# Side-chain replacements in a minibinder against a DUF2577 domain-containing protein

Target, a DUF2577 domain-containing protein: MSELVGVIQQIVQNTIQAMKLSDKATGTVESVAPLRIKVDDSMQSIPESALILTDTVKERIVPVQNGEGTVIIREGLKPGDKVLMMRVQRGYQYIILSKIT

Starting minibinder: SNLQELKERLERLSYNYLKDIRDELEKKKDKISPEKRKKYQDSLDQIEKKLKEVFEIAKKITTPEGVLEFVQKASKVVSEMDRIMAELEAIQ

The predicted pose of the binder on its target:
């Protein structure tokens, strides 16, 4: 289960590195309510309105069958998390591709 | 290469996990209605089709758009598998 997400993240990281993309960026989560990410080696802080999240960094919750409550099957972003991003030049947006661990 | 090994590992782990979910469904067959069992079977069949698409995307990643497509589709399929497995494991 968690091994699969880790392999997906490794594929993404190695593929992006092999492409040597100039639009690659890394950042650190400053806050989560509202979501803000500081771009590494920069004074720039990206507000939630400029961020596009992929499913790899979204919290996943499922209800417990035959009981009350939920099970968190993947945690979302937390302050201090490191993220791999791609700049979308159109509209000055950033896509969060994966956590970096 | 390391990247090719990772792609092969992704396939192997994905099929193994799908098999684990199918085994869990069989284990719980007497604790789920026939209609609900059929719904799970149909969902797992759809997931297998989506996994095959993900593997083909992974073989052809050459652009940033390809990376985005791979991340979105691969993580979504894994999340669907995780949801079903969690539901099945919660059945007592």
């Amino acid at each position: 289960m968690s091994e699969l997400v880790g392999v997906i993240q490794q594929i993404v990281q190695n593929t992006i590195q092999a492409m040597k993309l100039s639009d690659k960026a890394t950042g650190t989560v400053e806050s989560v309510a509202p979501l803000r990410i500081k771009v590494d080696d920069s004074m720039q802080s990206i507000p939630e309105s400029a961020l596009i999240l992929t499913d790899t960094v979204k919290e996943r919750i499922v209800p417990v069958q035959n009981g009350e409550g939920t099970v968190i099957i993947r945690e979302g972003l937390k302050p201090g998390d490191k993220v791999l991003m791609m700049r979308v030049q159109r509209g000055y947006q950033y896509i969060i591709l994966s956590k970096i661990t | 290469s390391n990247l090719q090994e990772l792609k092969e590992r992704l396939e192997r782990l994905s099929y193994n996990y799908l098999k684990d979910i199918r085994d869990e469904l069989e284990k719980k067959k007497d604790k789920i209605s026939p209609e609900k069992r059929k719904k799970y079977q149909d969902s797992l069949d759809q997931i297998e089709k989506k996994l095959k698409e993900v593997f083909e995307i992974a073989k052809k990643i050459t652009t940033p758009e390809g990376v985005l497509e791979f991340v979105q589709k691969a993580s979504k399929v894994v999340s669907e598998m995780d949801r079903i497995m969690a539901e099945l494991e919660a059945i007592q």

All structures and effects described here are computed predictions, unconfirmed by experiment.

## Helix 3 and its neighbor, helix 1

The E87Y replacement, late in binder helix 3, is computed to be neutral, and the starting design remains the running best. Glu87 only grazes target Gln65. Tyrosine lies against that residue, and binder Ser79 gains a hydrogen bond to target Arg60, with no evident net benefit.

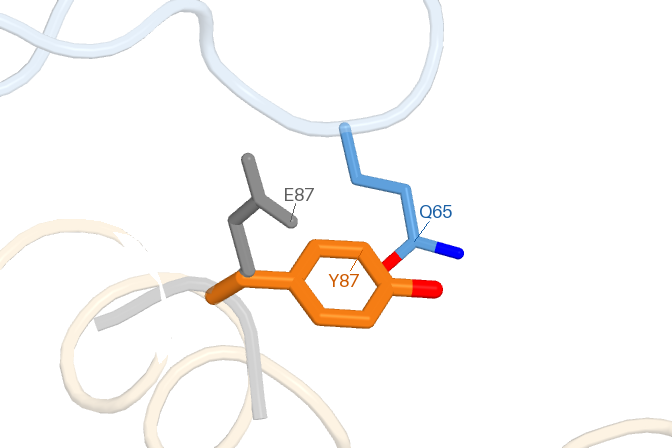
E87Y beside target Gln65, with the old side chain in gray, the new one in orange and the target in blue. The close-ups each come from a single predicted structure, whose polar contacts are dashed; the text counts only contacts that most of the models share.

S75K, midway along helix 3, is expected to reduce affinity and is dropped. Ser75 sits against target Asp55 and Thr56, whereas the lysine cannot be placed reliably. The site may lack room for a long side chain, despite the nearby negative charge.

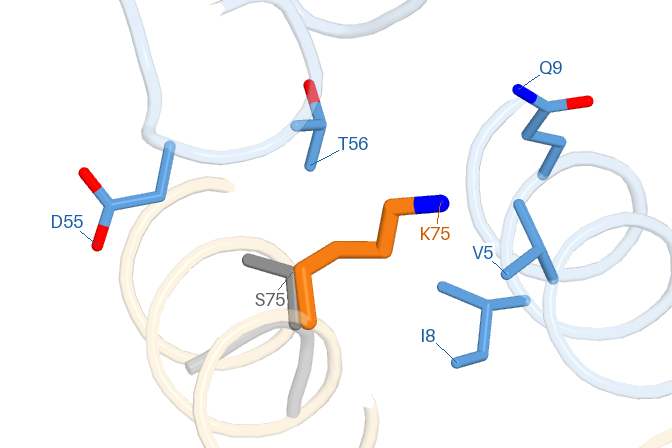
S75K with target Val5, Ile8, Gln9, Asp55 and Thr56.

Combining L13F in helix 1 with K76R in helix 3 leaves the modelled interface about as good as before, and neither is kept. Leu13 contacts target Glu3 and Leu4, while phenylalanine contacts Leu4 and Val7. Residue 76 only skims target Asp55 in either form. Binder Ala86 gains contact with target Val62, but binder Arg9 loses its salt bridge to target Glu3.

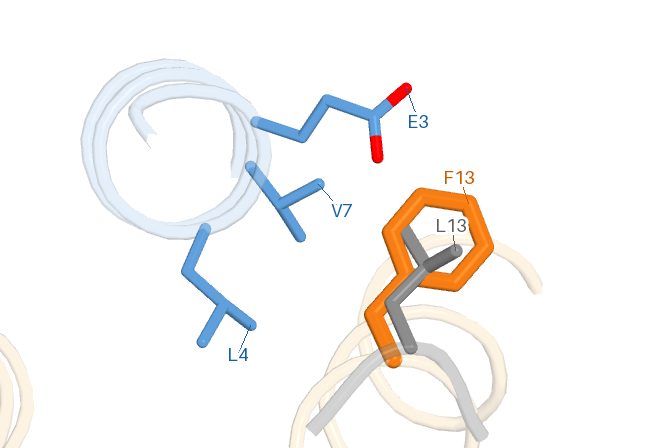
L13F with target Glu3, Leu4 and Val7.

## The first half of helix 3 and its center

With V71I the modelled interface improves, and this mutant becomes the running best. Isoleucine keeps valine's contacts with target Val12, Thr54 and Thr56 and also reaches Leu97, so its extra carbon probably fills spare hydrophobic space. Target Met19 trades binder Val67 for Pro64, and binder Ser79 gains a hydrogen bond to target Arg60.

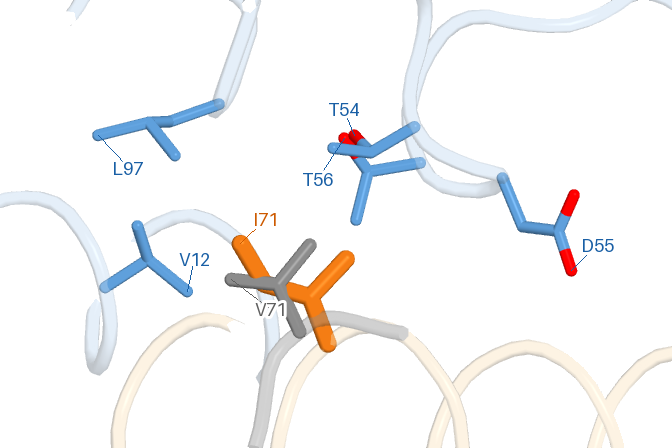
V71I among target Val12, Thr54, Asp55, Thr56 and Leu97.

The pair S75T and S79D is computed to be favorable, and both are carried forward. Threonine rests against target Asp55 as serine does. Where Ser79 offers a hydrogen bond to target Arg60, aspartate forms salt bridges with Arg60 and Arg74. Charge complementarity is a plausible cause, although neither replacement is tested alone.

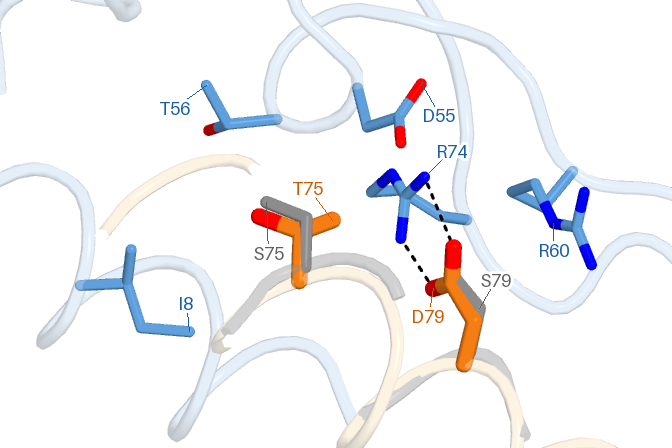
S75T and S79D with target Asp55, Thr56, Arg60 and Arg74.

P64F, at the start of helix 3, has little predicted effect on affinity, so proline stays. Pro64 touches target Met19, Leu21 and Met86. Phenylalanine keeps Met86 and swaps the others for Ile95 and Leu97, apparently an even exchange of hydrophobic surface.

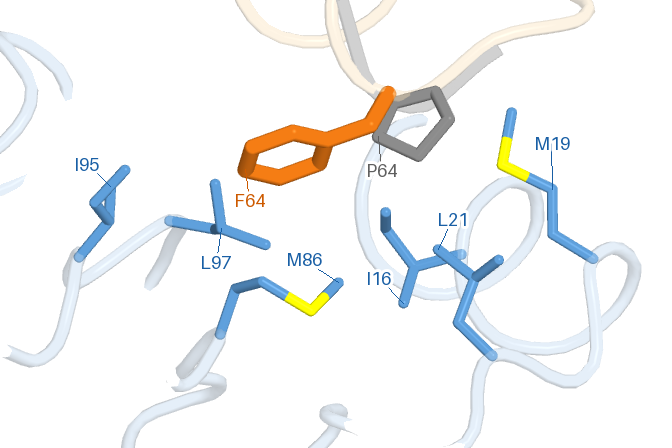
P64F among target Met19, Leu21, Met86, Ile95 and Leu97.

The modelled interface deteriorates with L68Q and M81V, and both are discarded. Leu68 packs against target Ile95, whereas glutamine only brushes Ile95 and Leu97. Valine gives up Met81's marginal contact with target Leu4, which also loses binder Leu13. A polar amide may suit this nonpolar patch poorly, but either replacement could be responsible.

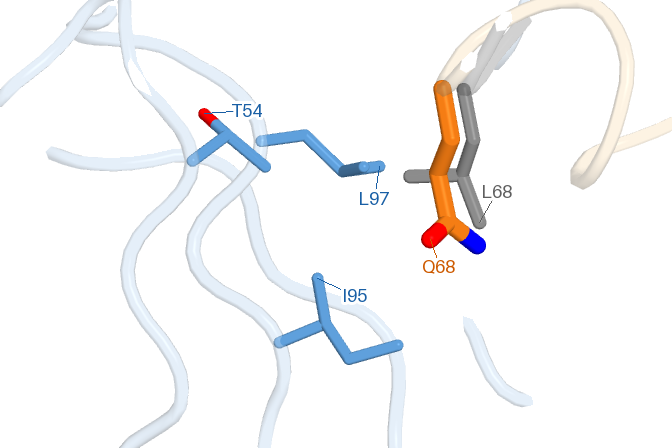
L68Q near target Thr54, Ile95 and Leu97.

## The C-terminal half of helix 3

E87N is expected to enhance affinity and joins the running best. In place of glutamate's glancing contact with target Gln65, the shorter, neutral asparagine hydrogen-bonds to the backbone of target Pro63 and lies against Val64. Tyrosine also removes the charge here without benefit, so a specific fit to this target loop is the likelier explanation.

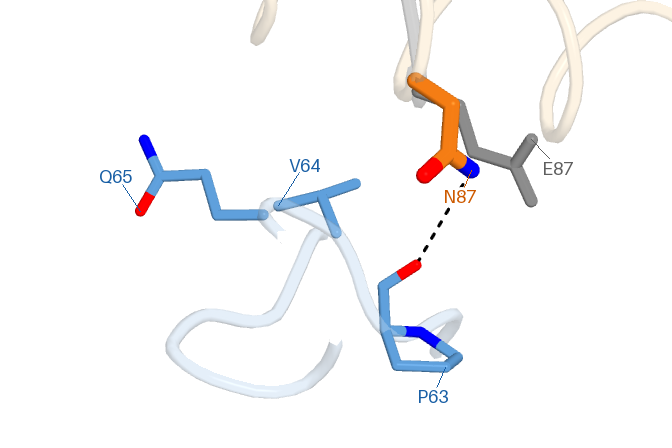
E87N beside target Pro63, Val64 and Gln65.

The D82E mutant is computed to be neutral and is not retained. Both acids contact target Met1 and Ile73. Glutamate loses aspartate's hydrogen bond to the Met1 backbone, which suggests that this bond at the target's terminus matters little.

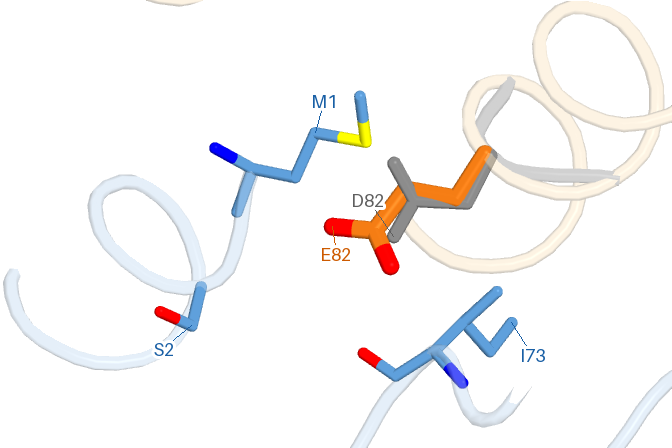
D82E with target Met1, Ser2 and Ile73.

Together, R9K in helix 1 and N87S are expected to reduce affinity sharply, and the running best stands. Lysine keeps Arg9's contact with target Val7 but not its salt bridge to Glu3. Serine hydrogen-bonds to target Gln65 instead of engaging Pro63 and Val64, and binder Ala86 parts from target Val71. Both helices lose interactions, and their shares of the penalty cannot be separated.

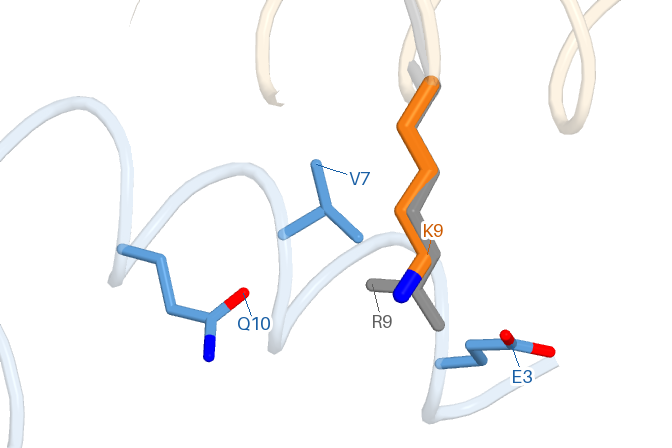
R9K with target Glu3, Val7 and Gln10.

## Facing the target's N-terminal helix

F70Y with I71L leaves predicted affinity essentially unchanged, and neither is adopted. Tyrosine preserves Phe70's packing against target Ile8, Ile11 and Val12 and adds a hydrogen bond to the Ile8 backbone. Leucine retains Ile71's contacts with target Val12, Thr56 and Leu97 but loses Thr54. The pair is probably tolerated because it conserves hydrophobic bulk.

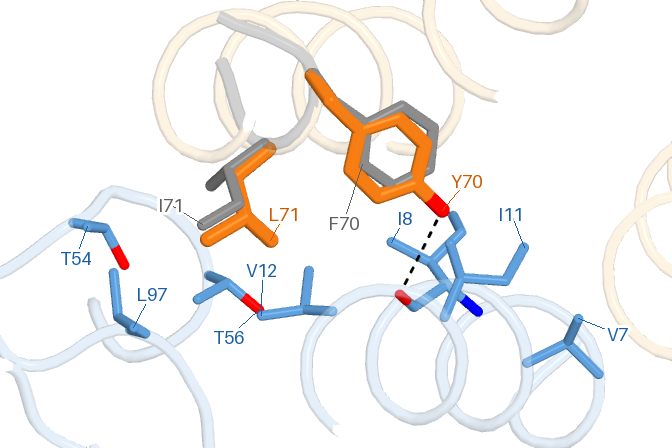
F70Y and I71L among target Ile8, Ile11, Val12, Thr54, Thr56 and Leu97.

F70S is computed to be strongly unfavorable and is rejected. Serine makes no lasting contact where the ring covers target Ile8, Ile11 and Val12. Binder Ile61, Val67 and Ile71 also lose target Thr15, Val12 and Thr54, respectively, and new contacts from binder Leu10 and Gln72 do not compensate. A large ring here appears to anchor the surrounding packing.

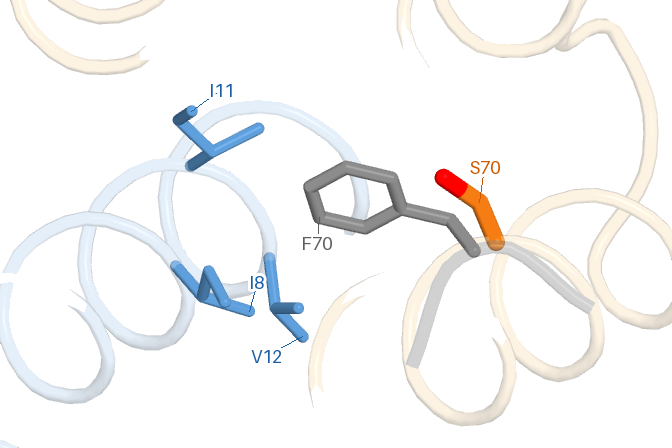
F70S facing target Ile8, Ile11 and Val12.

The modelled interface improves with L13M, which enters the running best. Methionine keeps leucine's contacts with target Glu3 and Leu4 and adds Val7, although binder Arg9 loses its salt bridge to Glu3. Phenylalanine, tried alongside K76R, also reaches Val7 but leaves Glu3, so the advantage may lie in a flexible chain that spans the whole patch.

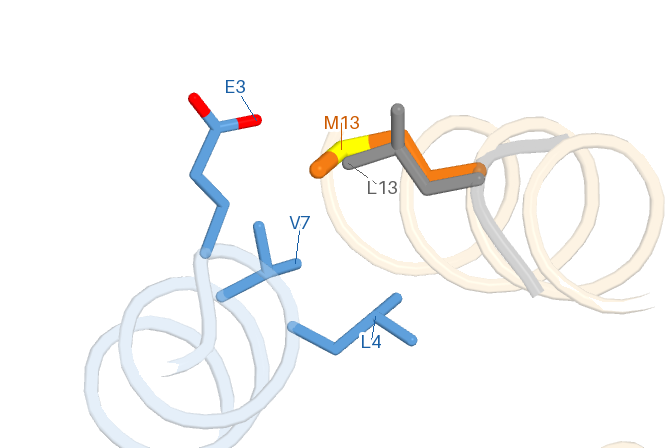
L13M with target Glu3, Leu4 and Val7.

## Polar positions along helix 3

A large loss of affinity is expected from T75R with N87W, and both are dropped. Thr75 contacts target Asp55 and Thr56, and Asn87 engages target Pro63 and Val64, but neither new side chain can be positioned with confidence. Contacts therefore cannot explain the result, though excess bulk would be consistent with S75K.

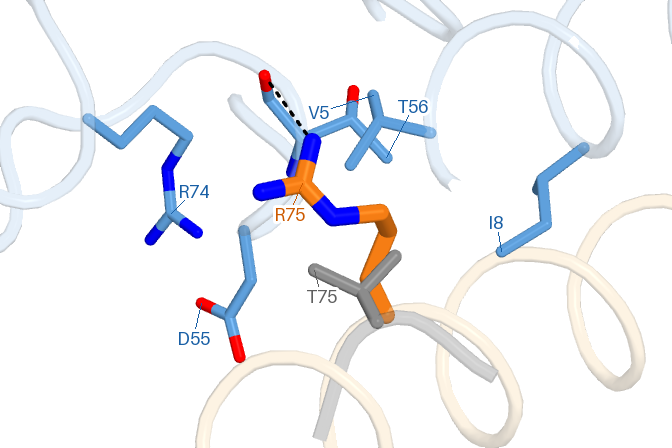
T75R with target Val5, Ile8, Asp55, Thr56 and Arg74.

With D79Y the modelled interface deteriorates markedly, so aspartate stays. Tyrosine lies against target Arg60 and Val62 but cannot reproduce the salt bridges to Arg60 and Arg74. Further along, binder Ala86 loses target Val71, and binder Ala90 loses target Val64 and Gln65. Packing gained earlier in the helix seems a poor substitute.

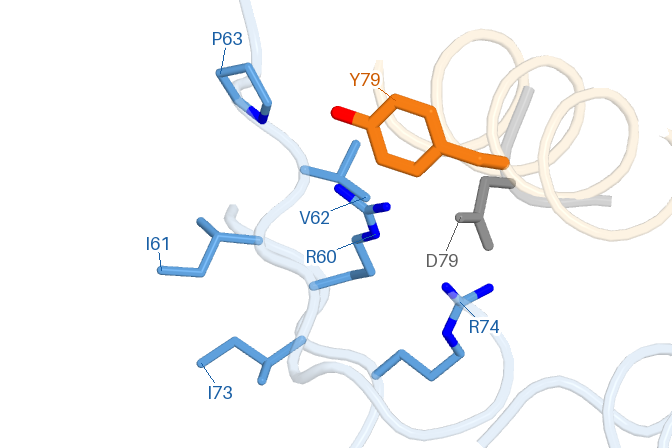
D79Y among target Arg60, Val62, Ile73 and Arg74.

## Across both binding helices

The mutant carrying L10A and I71M is computed to be highly unfavorable and is set aside. Leu10 packs against target Val7 and Ile11, which alanine scarcely reaches. Binder Asn2, Leu6 and Tyr17 also lose contacts, despite some gains elsewhere. Methionine keeps all of Ile71's partners and adds target Thr56. Loosening of helix 1 is thus a plausible cause, though I71M may contribute.

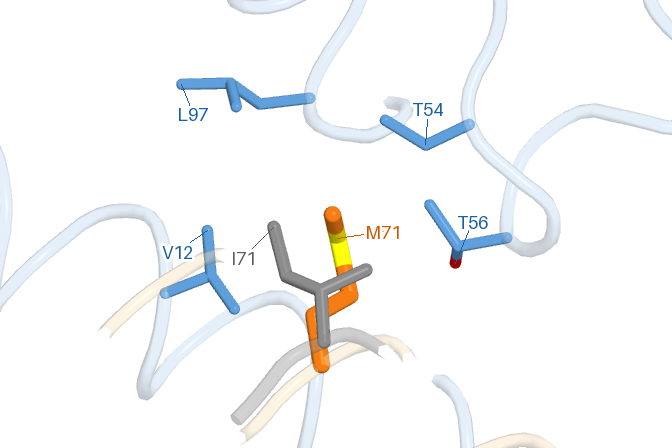
I71M among target Val12, Thr54, Thr56 and Leu97.

Y17I in helix 1 with R83N in helix 3 is expected to reduce affinity greatly, and neither is kept. The new side chains still touch target Leu4 and Val62, respectively, so their own contacts do not explain the decline. The effect may be indirect: binder Asn87 releases target Pro63 and Val64, and binder Leu10 shifts from target Val7 to Leu4.

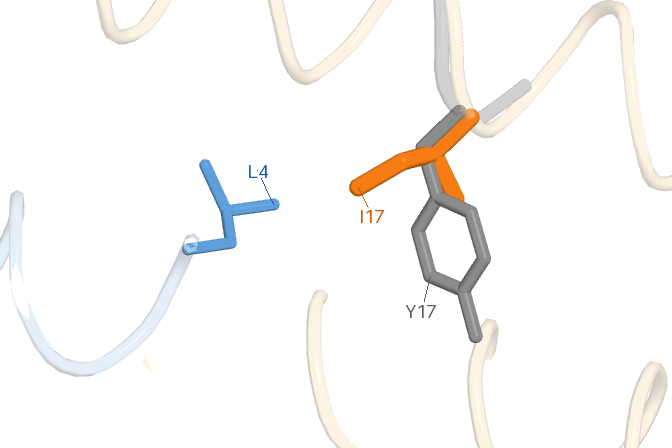
Y17I beside target Leu4.

D79E is computed to be strongly unfavorable and is not carried forward. Glutamate keeps the salt bridge to target Arg60 and the contact with Ile73, but loses Arg74. Binder Asn87 moves from target Pro63 and Val64 to the Gln65 backbone, and binder Ala90 loses its hydrogen bond to Gln65. Since the charge is unchanged, the extra methylene probably upsets the geometry.

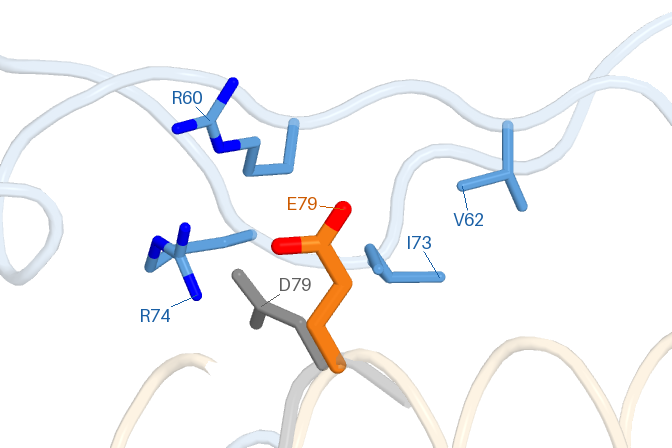
D79E with target Arg60, Val62, Ile73 and Arg74.

## The whole interface

The best design overall carries L13M, V71I, S75T, S79D and E87N. Its modelled interface is much improved over the start and is predicted with confidence.

Final minibinder: SNLQELKERLERMSYNYLKDIRDELEKKKDKISPEKRKKYQDSLDQIEKKLKEVFEIAKKITTPEGVLEFIQKATKVVDEMDRIMANLEAIQ

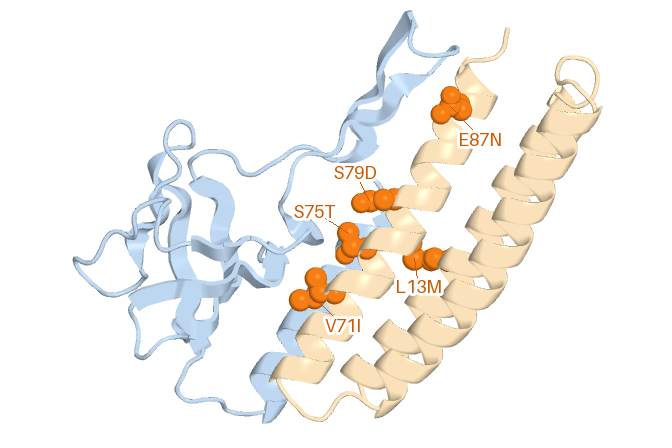
The final complex, with the target in pale blue, the binder in pale orange and side chains that differ from the start as orange spheres.

The predictions favor a binder that covers the target's N-terminal helix with hydrophobic side chains: an aromatic ring at position 70, methionine at 13, and isoleucine at 71, which also reaches target Leu97. Binder Leu10 and Leu68 appear worth keeping, although that evidence comes from paired replacements.

Along the rest of helix 3, they favor short polar side chains: aspartate at 79 to pair with target Arg60 and Arg74, asparagine at 87 to bond with the target Pro63 backbone, and a small residue such as threonine at 75. Binder positions 64 and 82 tolerate the alternatives tried. The changes to avoid are a small polar residue at 70, a long basic residue at 75, and a longer or aromatic side chain at 79, even one that keeps the negative charge.